# A minibinder against a YdhG-like domain-containing protein

Target, a YdhG-like domain-containing protein: MKKTNSKPGLKKGAPPKDVDAYLASVPPDMRAVLQKLRNTIKSAAPQAEEVISYQMPAYKYKGVLVYFAAFKNHCSLFPASKSILKIFENELKRFEASGATIHFTVEQPLPATLVRKIVKARIKQNEERHKK

Starting design, a 79-residue minibinder: QYLEIYNVDIDFEVEIDGEIKKGKLLRIFVRKDSLKVRYKIDGKYKDVEFDKLGKVLSGDKEAADALEPIAANYVYRNQ

Co-folded model of the target and the binder:
């Protein structure tokens, strides 16, 4: 029996310990999609630190690369950069995307190739900021 | 008209003109189709309001990209 709004520590403001705990709190359909997203991000950014930041999965390499989160009826990828949405504007036409937020769903996940491109672009942006 | 108001104390960082600046998210005002946040940066209190996709509807835009995911996720986890 699944308890609504009573899962320990994950929906009442307490942050999950790690991304495994975060994903364990997510409905099974979303969990599968987000696990694939996680694996794609890690493959594209093998040097990135995977942490929980602001109660959501975060990936850091010379600054924030991306966050992702599950919501009630969608998931979001947050590239932490307004310019990313502009760079990939044509590839994002199928998705609701504005500001620094990209919505996707279990039924329409982000293609792994697009996610890899976004992450690699963020790596470049962070590396450029740290160069003299 | 606000559906919910959250008083918080969340440190954040944002890149402004190539510099990482530190601020503090203080309050999240939930509306039907938007969120407004109050924050402090460089000793100044500022507000910004976004729609559900993070588009700025009013207020100061410079920290919006950092604040929108923090606020949206906080509201979802605390509803």
């Amino acid at each position: 029996m699944k308890k609504t709004n009573s899962k320990p520590g994950l929906k009442k403001g307490a942050p999950p310990k790690d991304v495994d705990a975060y994903l364990a709190s997510v409905p099974p359909d979303m969990r599968a999609v987000l696990q694939k997203l996680r694996n794609t991000i890690k493959s594209a950014a093998p040097q990135a630190e995977e942490v929980i930041s602001y109660q959501m999965p975060a990936y850091k390499y010379k600054g924030v690369l991306v966050y992702f989160a599950a919501f009630k009826n969608h998931c979001s990828l947050f590239p932490a950069s307004k310019s990313i949405l502009k760079i990939f504007e044509n590839e994002l036409k199928r998705f609701e995307a504005s500001g620094a937020t990209i919505h996707f769903t279990v039924e329409q996940p982000l293609p792994a190739t697009l996610v890899r491109k976004i992450v690699k672009a963020r790596i470049k942006q962070n590396e450029e900021r740290h160069k003299k | 008209q606000y559906l919910e108001i959250y008083n918080v104390d969340i440190d954040f960082e944002v890149e402004i003109d190539g510099e990482i600046k530190k601020g503090k998210l203080l309050r999240i005002f939930v509306r039907k189709d938007s969120l407004k946040v109050r924050y402090k940066i460089d000793g100044k209190y500022k507000d910004v309001e976004f729609d559900k996709l993070g588009k700025v509807l009013s207020g100061d835009k410079e920290a919006a990209d950092a604040l929108e995911p923090i606020a949206a996720n906080y509201v979802y986890r605390n509803q």

The site combines nonpolar strand residues of the target, M56 and F78, with loops carrying Y54 and Q55, F71 and K72, A80 through K82, and E96 through T101. The binder lays its helix across this surface. Its second strand meets target Y54, a loop reaches toward target H103, and binder E15 and I20 rest against target R129, the glutamate forming a salt bridge.

All structures and binding effects here are computational predictions, with no experimental measurement behind them. Each step makes one edit to the working design, the best binder so far, and edited positions always belong to the binder.

## The helix and the loop before it

The first step changes Y to F at position 76, where the tyrosine lies against target F71 and K72. Predicted affinity falls sharply. The phenylalanine keeps target F71 but loses K72, suggesting that the hydroxyl helps seat the ring at this partly polar edge. The tyrosine stays.

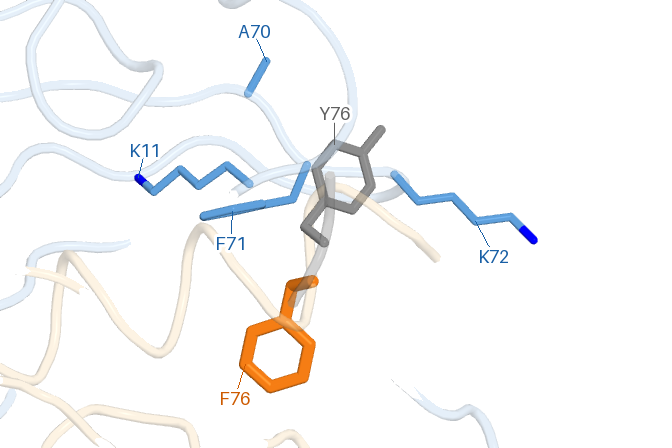
Y to F at position 76, with the old side chain gray, the new one orange, and target K11, A70, F71 and K72 blue. Only one of the repeated predictions is pictured each time, with dashes for its possible hydrogen bonds; a bond that most other predictions lack is treated as absent in the text.

Next comes L to N at position 53, a loop leucine nestled against target E96, S98 and H103. The variant is predicted to bind far more weakly. Asparagine only grazes these residues, and the binder shifts, bringing its N-terminus against the target's. Although the patch is polar, it seems to favor a nonpolar partner that covers its side chains.

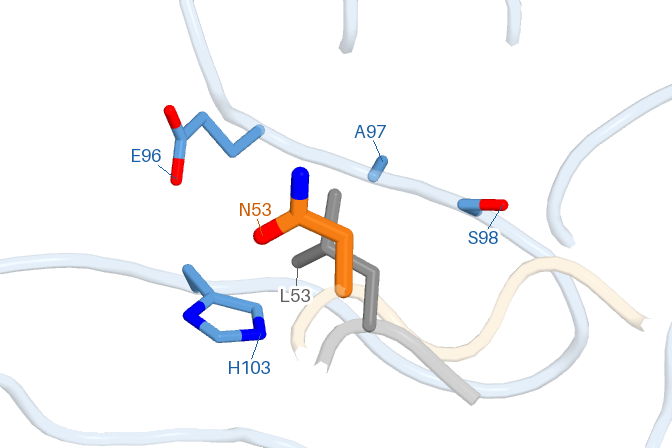
L to N at position 53, beside target E96, S98 and H103.

The same leucine, with the same neighbors, is then edited from L to K at position 53. The result is far inferior by the score. Lysine forms a salt bridge with target E96 but gives up S98 and H103, and the shifted binder loses a backbone hydrogen bond to target Y54. A charge pair apparently cannot replace the fit of leucine, which remains.

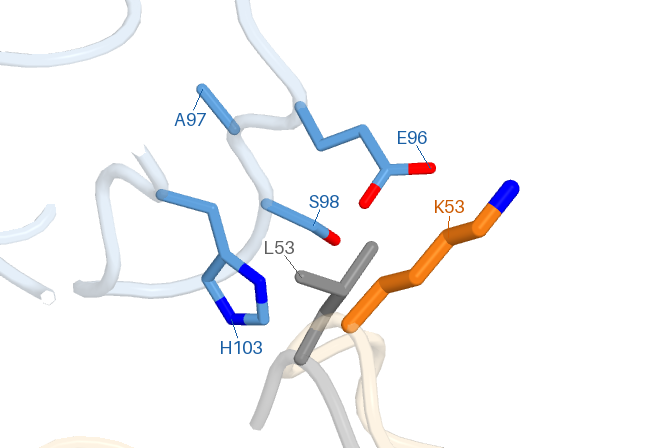
L to K at position 53, beside target E96, S98 and H103.

D to Y at position 65 replaces a helix aspartate that touches target A100 and K82, engaging the lysine through both a salt bridge and a hydrogen bond to its backbone. Predicted affinity rises, and the edit enters the working design. The tyrosine lies along target A80, S81 and K82. Covering this loop with a broad ring is probably worth more than the polar bonds, for which water competes.

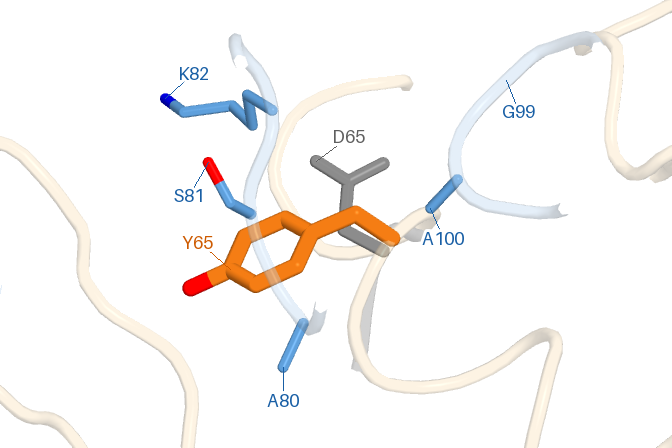
D to Y at position 65, with target A80, S81, K82 and A100.

## The middle of the helix

I to Q at position 70 alters a side chain that leans on target Y54. This is predicted to weaken binding greatly, so isoleucine stays. Glutamine still reaches the tyrosine, but the binder moves and its D11 loses the backbone hydrogen bond to that residue. An amide is likely a poorer partner for the ring than a branched hydrocarbon.

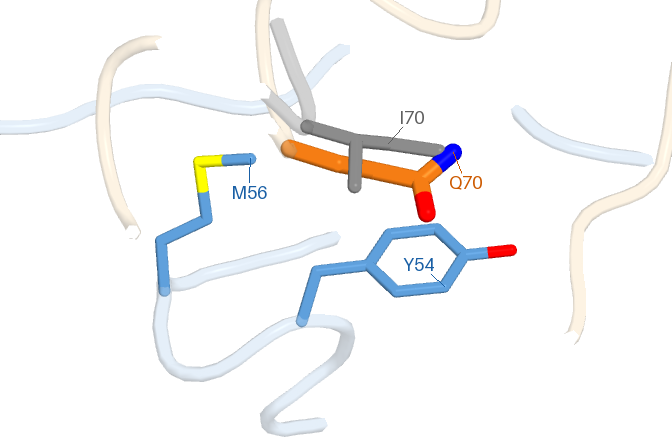
I to Q at position 70, near target Y54 and M56.

The following step makes P to M at position 69, where proline sits against target F78. Predicted affinity is essentially unchanged, and the working design keeps proline. Methionine reaches target Y54, M56 and Y67 as well as F78, but the pose shifts, costing binder D11 its hydrogen bond and binder L53 part of its patch. The gains and losses may simply cancel.

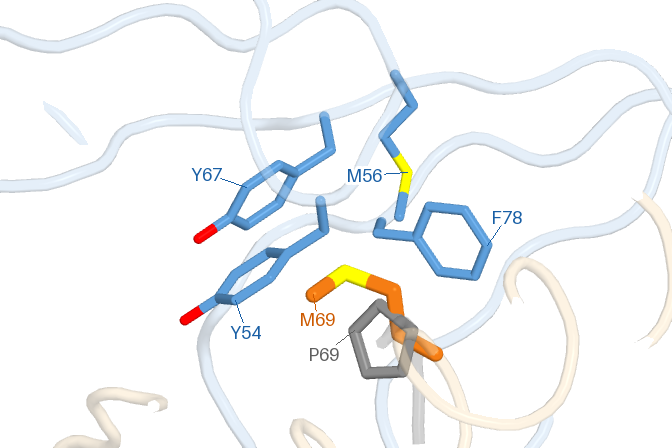
P to M at position 69, among target Y54, M56, Y67 and F78.

## The rim and the target's K82 loop

Q to W at position 79 enlarges the binder's terminal residue, which only brushes target K72. The variant is predicted to bind much more weakly and is set aside. Tryptophan makes just a glancing contact with target F71, while binder Y65 slips from target A80 and S81 toward G99. The large ring seems to find no pocket that would repay this disturbance.

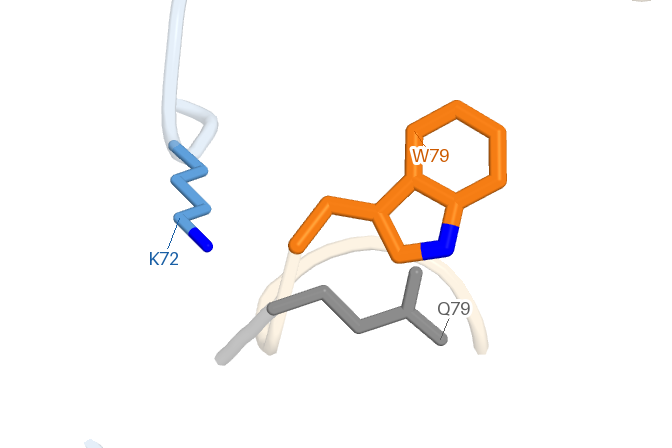
Q to W at position 79, near target K72.

K to R at position 55 concerns a loop lysine in light contact with target S98 and G99. Predicted affinity falls steeply, and lysine is retained. The new residue makes a backbone hydrogen bond to target S98, but binder L53 loses that serine and binder Y65 leaves target A80 and S81. The bond may come at the expense of better contacts nearby.

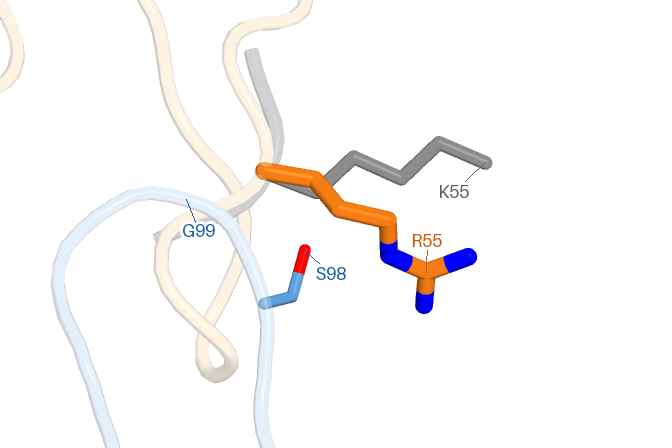
K to R at position 55, beside target S98 and G99.

Y to Q at position 65 exchanges the ring that covers target A80, S81 and K82 for an amide. By the score, this is far inferior to the working design. Glutamine touches the same residues and adds a hydrogen bond to the backbone of target K82. The list of contacts does not explain the loss, which hints that the aromatic surface itself matters.

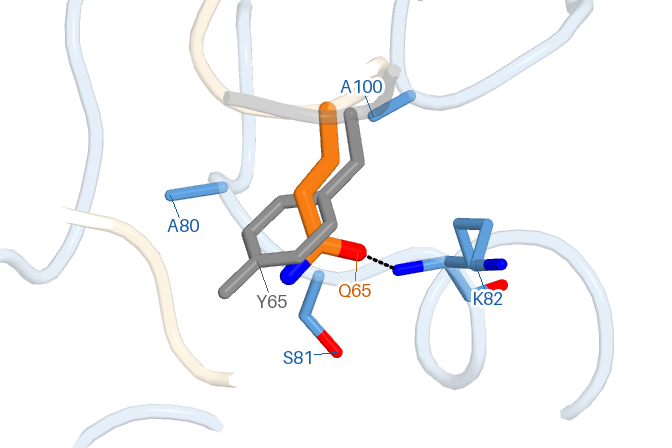
Y to Q at position 65, with target A80, S81, K82 and A100.

G to I at position 18 adds a side chain to a loop glycine that scarcely reaches target R129. The edit is predicted to weaken binding severely and is dropped. No reliable placement of the binder emerges, so there are no new contacts to read. Glycine may permit a turn between strands that a branched residue resists.

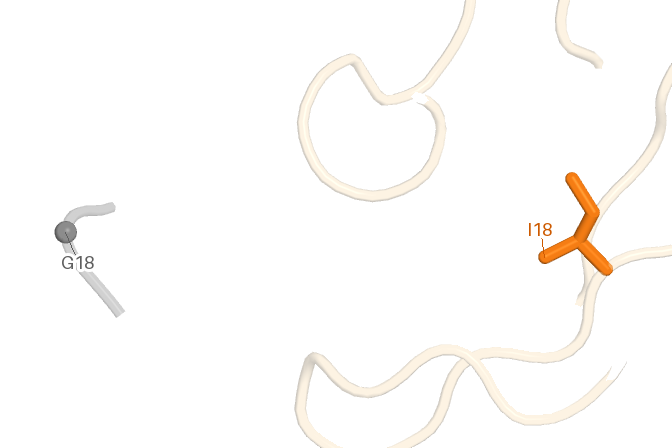
G to I at position 18, overlaid on the working design's pose, with no target residue close enough to draw.

## Around target Y54 and Q55, and along the helix

R to M at position 77 replaces an arginine that lies against target Q55 and hydrogen bonds to it. The variant is predicted to bind more tightly and becomes the working design. Methionine stays against target Q55 and adds L10, and as the pose adjusts, binder A72 meets target F71 and binder Y76 regains target K72, lost with the earlier accepted edit. A flexible nonpolar chain plausibly suits the leucine and lets this end of the helix settle.

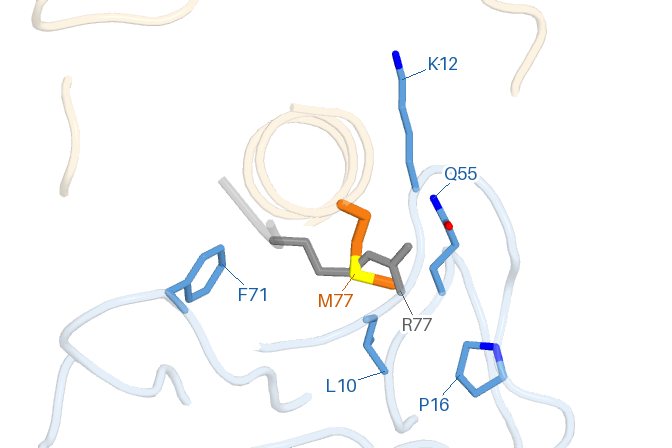
R to M at position 77, with target L10, K12, Q55 and F71.

With that methionine in place, Y to D at position 65 restores the starting residue where tyrosine spans target A80, S81 and K82. Predicted affinity falls a long way. Aspartate now touches only target A100, without its original salt bridge. Coverage of the loop by a ring again appears important, and tyrosine stays.

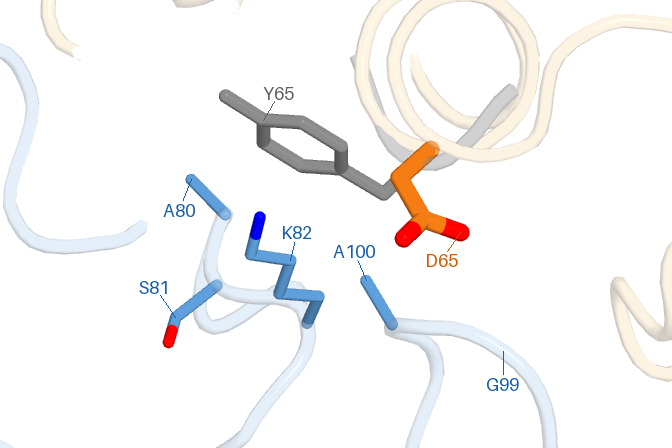
Y to D at position 65, with target A80, S81, K82 and A100.

I to T at position 10 edits a strand residue resting on target Y54. The result is far inferior by the score, and isoleucine is kept. The variant has no dependable modelled pose. Threonine preserves the branching but is smaller and more polar, so it may offer the target's ring too little nonpolar surface.

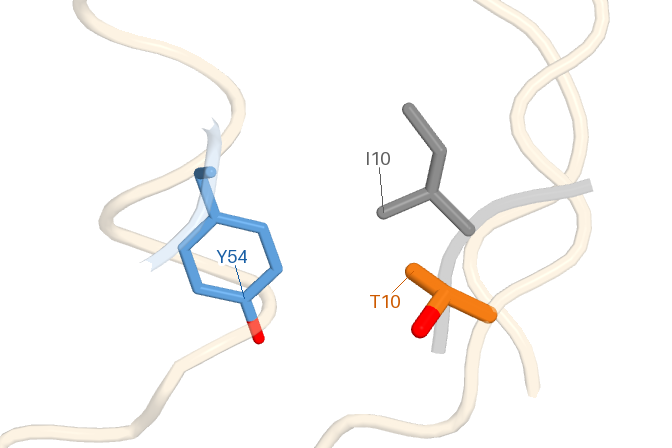
I to T at position 10, overlaid on the working design's pose beside target Y54.

N to Q at position 73 lengthens a side chain that touches target M56 and hydrogen bonds to the backbone of target Y54. This variant is predicted to bind far more weakly and is discarded. Glutamine keeps target M56 but bonds to the backbone of Q55 instead, and binder Y65 slides off target A80 and S81. The shorter amide probably holds the helix in a better register.

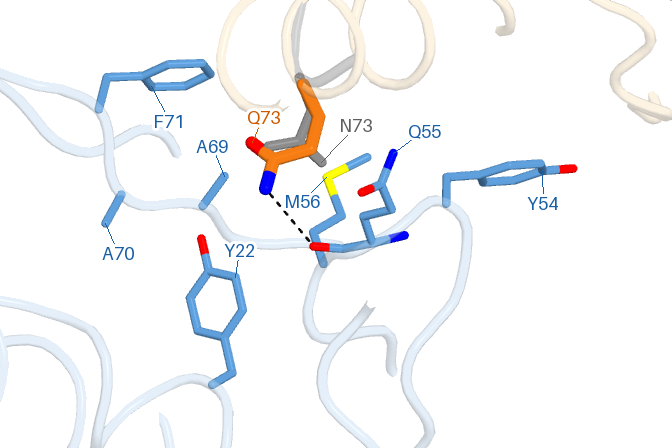
N to Q at position 73, among target Y54, Q55, M56 and F71.

N to K at position 78 changes a residue at the end of the helix that skims target K12 and Q55. Predicted affinity falls, so asparagine remains. The lysine hydrogen bonds to target S25 in a shifted pose, and this peripheral bond may not repay the rearrangement.

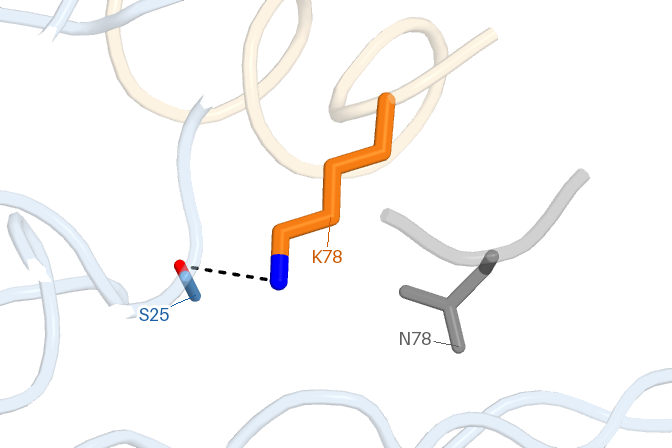
N to K at position 78 near target S25, with the old binder overlaid on the new pose.

## The binder's loops and second strand

L to F at position 53 puts a ring where leucine meets target E96, S98 and H103. The edit is predicted to weaken binding greatly. Of that patch, phenylalanine holds only E96, and the displaced binder loses contacts with target R129, A80 and S81. Taken with asparagine and lysine, this suggests that leucine, which stays, suits the site in shape as well as in nonpolar character.

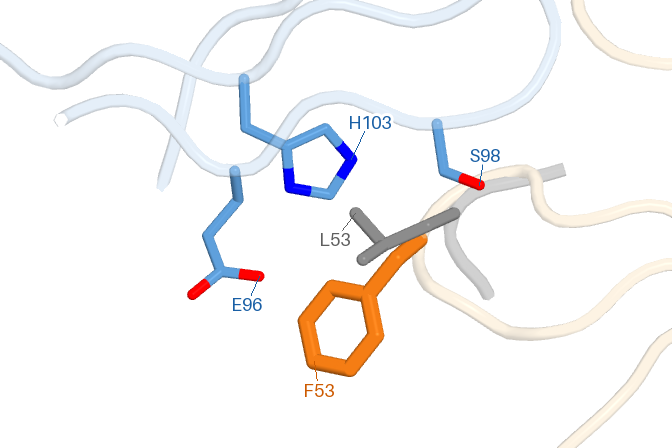
L to F at position 53, beside target E96, S98 and H103.

K to D at position 55 reverses the charge of a residue that now just brushes target S98. Predicted affinity falls sharply, and the edit is not kept. Aspartate hydrogen bonds to that serine, but the pose shifts and binder Y65 leaves target A80 and S81. Arginine causes the same loss of contacts, so charge alone is an unlikely explanation.

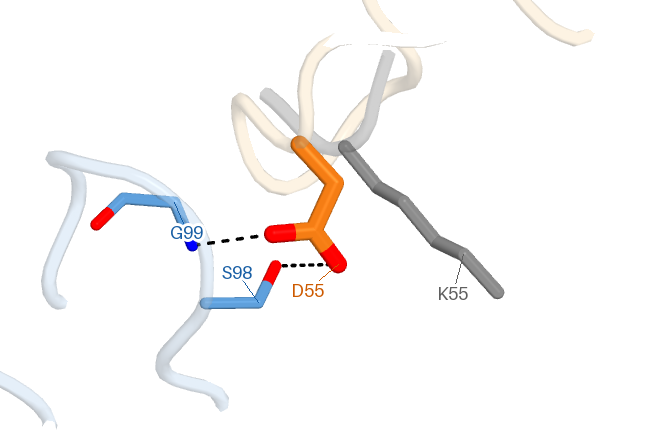
K to D at position 55, beside target S98 and G99.

D to P at position 11 alters the strand residue that makes a backbone hydrogen bond to target Y54. The variant is far inferior to the working design by the score, and its position on the target is uncertain. Proline lacks an amide hydrogen and restricts the backbone, so it could disrupt both the strand and that bond.

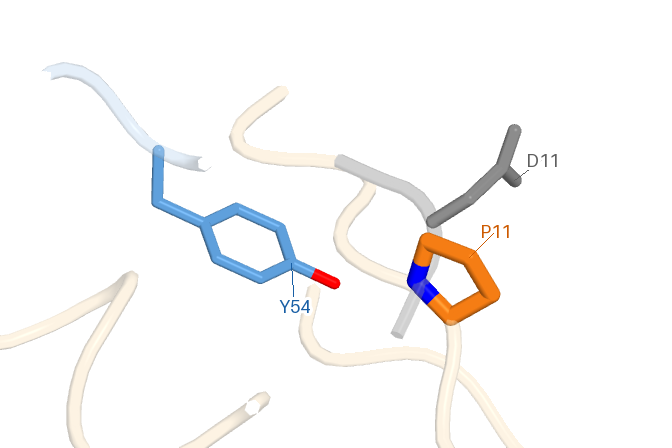
D to P at position 11, overlaid on the working design's pose beside target Y54.

E to A at position 62 trims a loop glutamate that forms a salt bridge with target K82 in the working design. The variant is predicted to bind much more weakly, and glutamate stays. No trustworthy pose is available to show why, though loss of the charge pair is a reasonable guess.

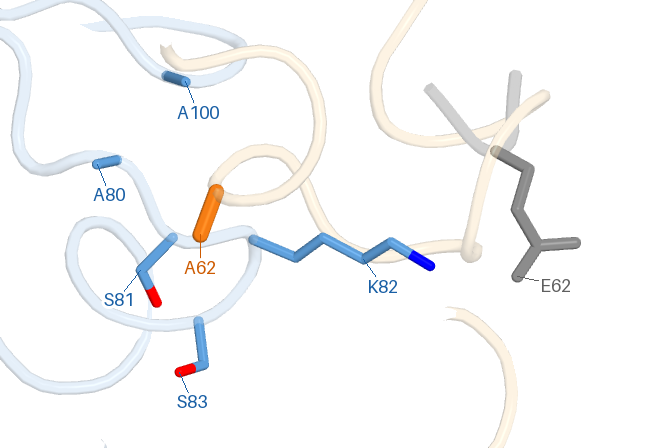
E to A at position 62, overlaid on the working design's pose near target S81, K82 and S83.

## What the target asks of a binder

The best design overall carries D to Y at position 65 and R to M at position 77. It is predicted to bind more tightly than the starting design, and its interface is modelled with confidence.

Final design: QYLEIYNVDIDFEVEIDGEIKKGKLLRIFVRKDSLKVRYKIDGKYKDVEFDKLGKVLSGDKEAAYALEPIAANYVYMNQ

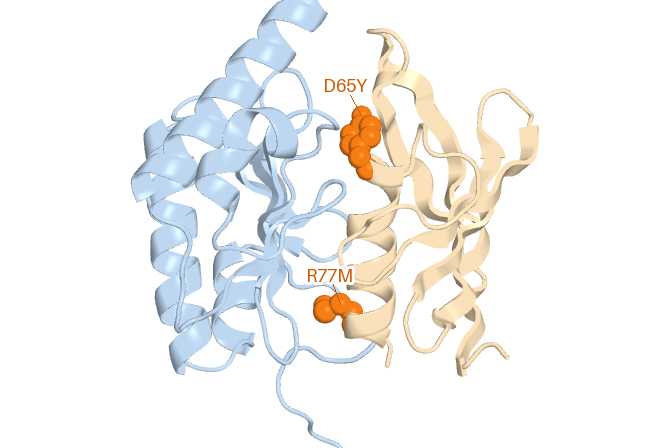
The whole final complex, with the target pale blue, the binder pale orange, and side chains that differ from the start as orange spheres.

The predictions favor well-fitted nonpolar and aromatic surfaces on the binder: isoleucines at positions 10 and 70 against target Y54, leucine at 53 against target E96, S98 and H103, and methionine at 77 against target L10 and Q55. They prefer tyrosine at 65, along target A80 through K82, and also at 76, beside target F71 and K72. Position 69, over target F78, accepts proline or methionine about equally.

The favored polar contacts are specific. Binder D11 and the short amide of binder N73 hydrogen bond with target Y54, and binder E62 pairs with target K82. Binder E15 and I20 remain against target R129, although no step tests them.

The predictions argue against polar replacements for the leucine and isoleucines at 53, 10 and 70, proline at 11, and added bulk at 18, 53 or 79. They also favor leaving binder K55 and N78 as they are. On this surface, a new hydrogen bond or salt bridge tends to be a poor trade in predicted affinity when it displaces side chains that already fit.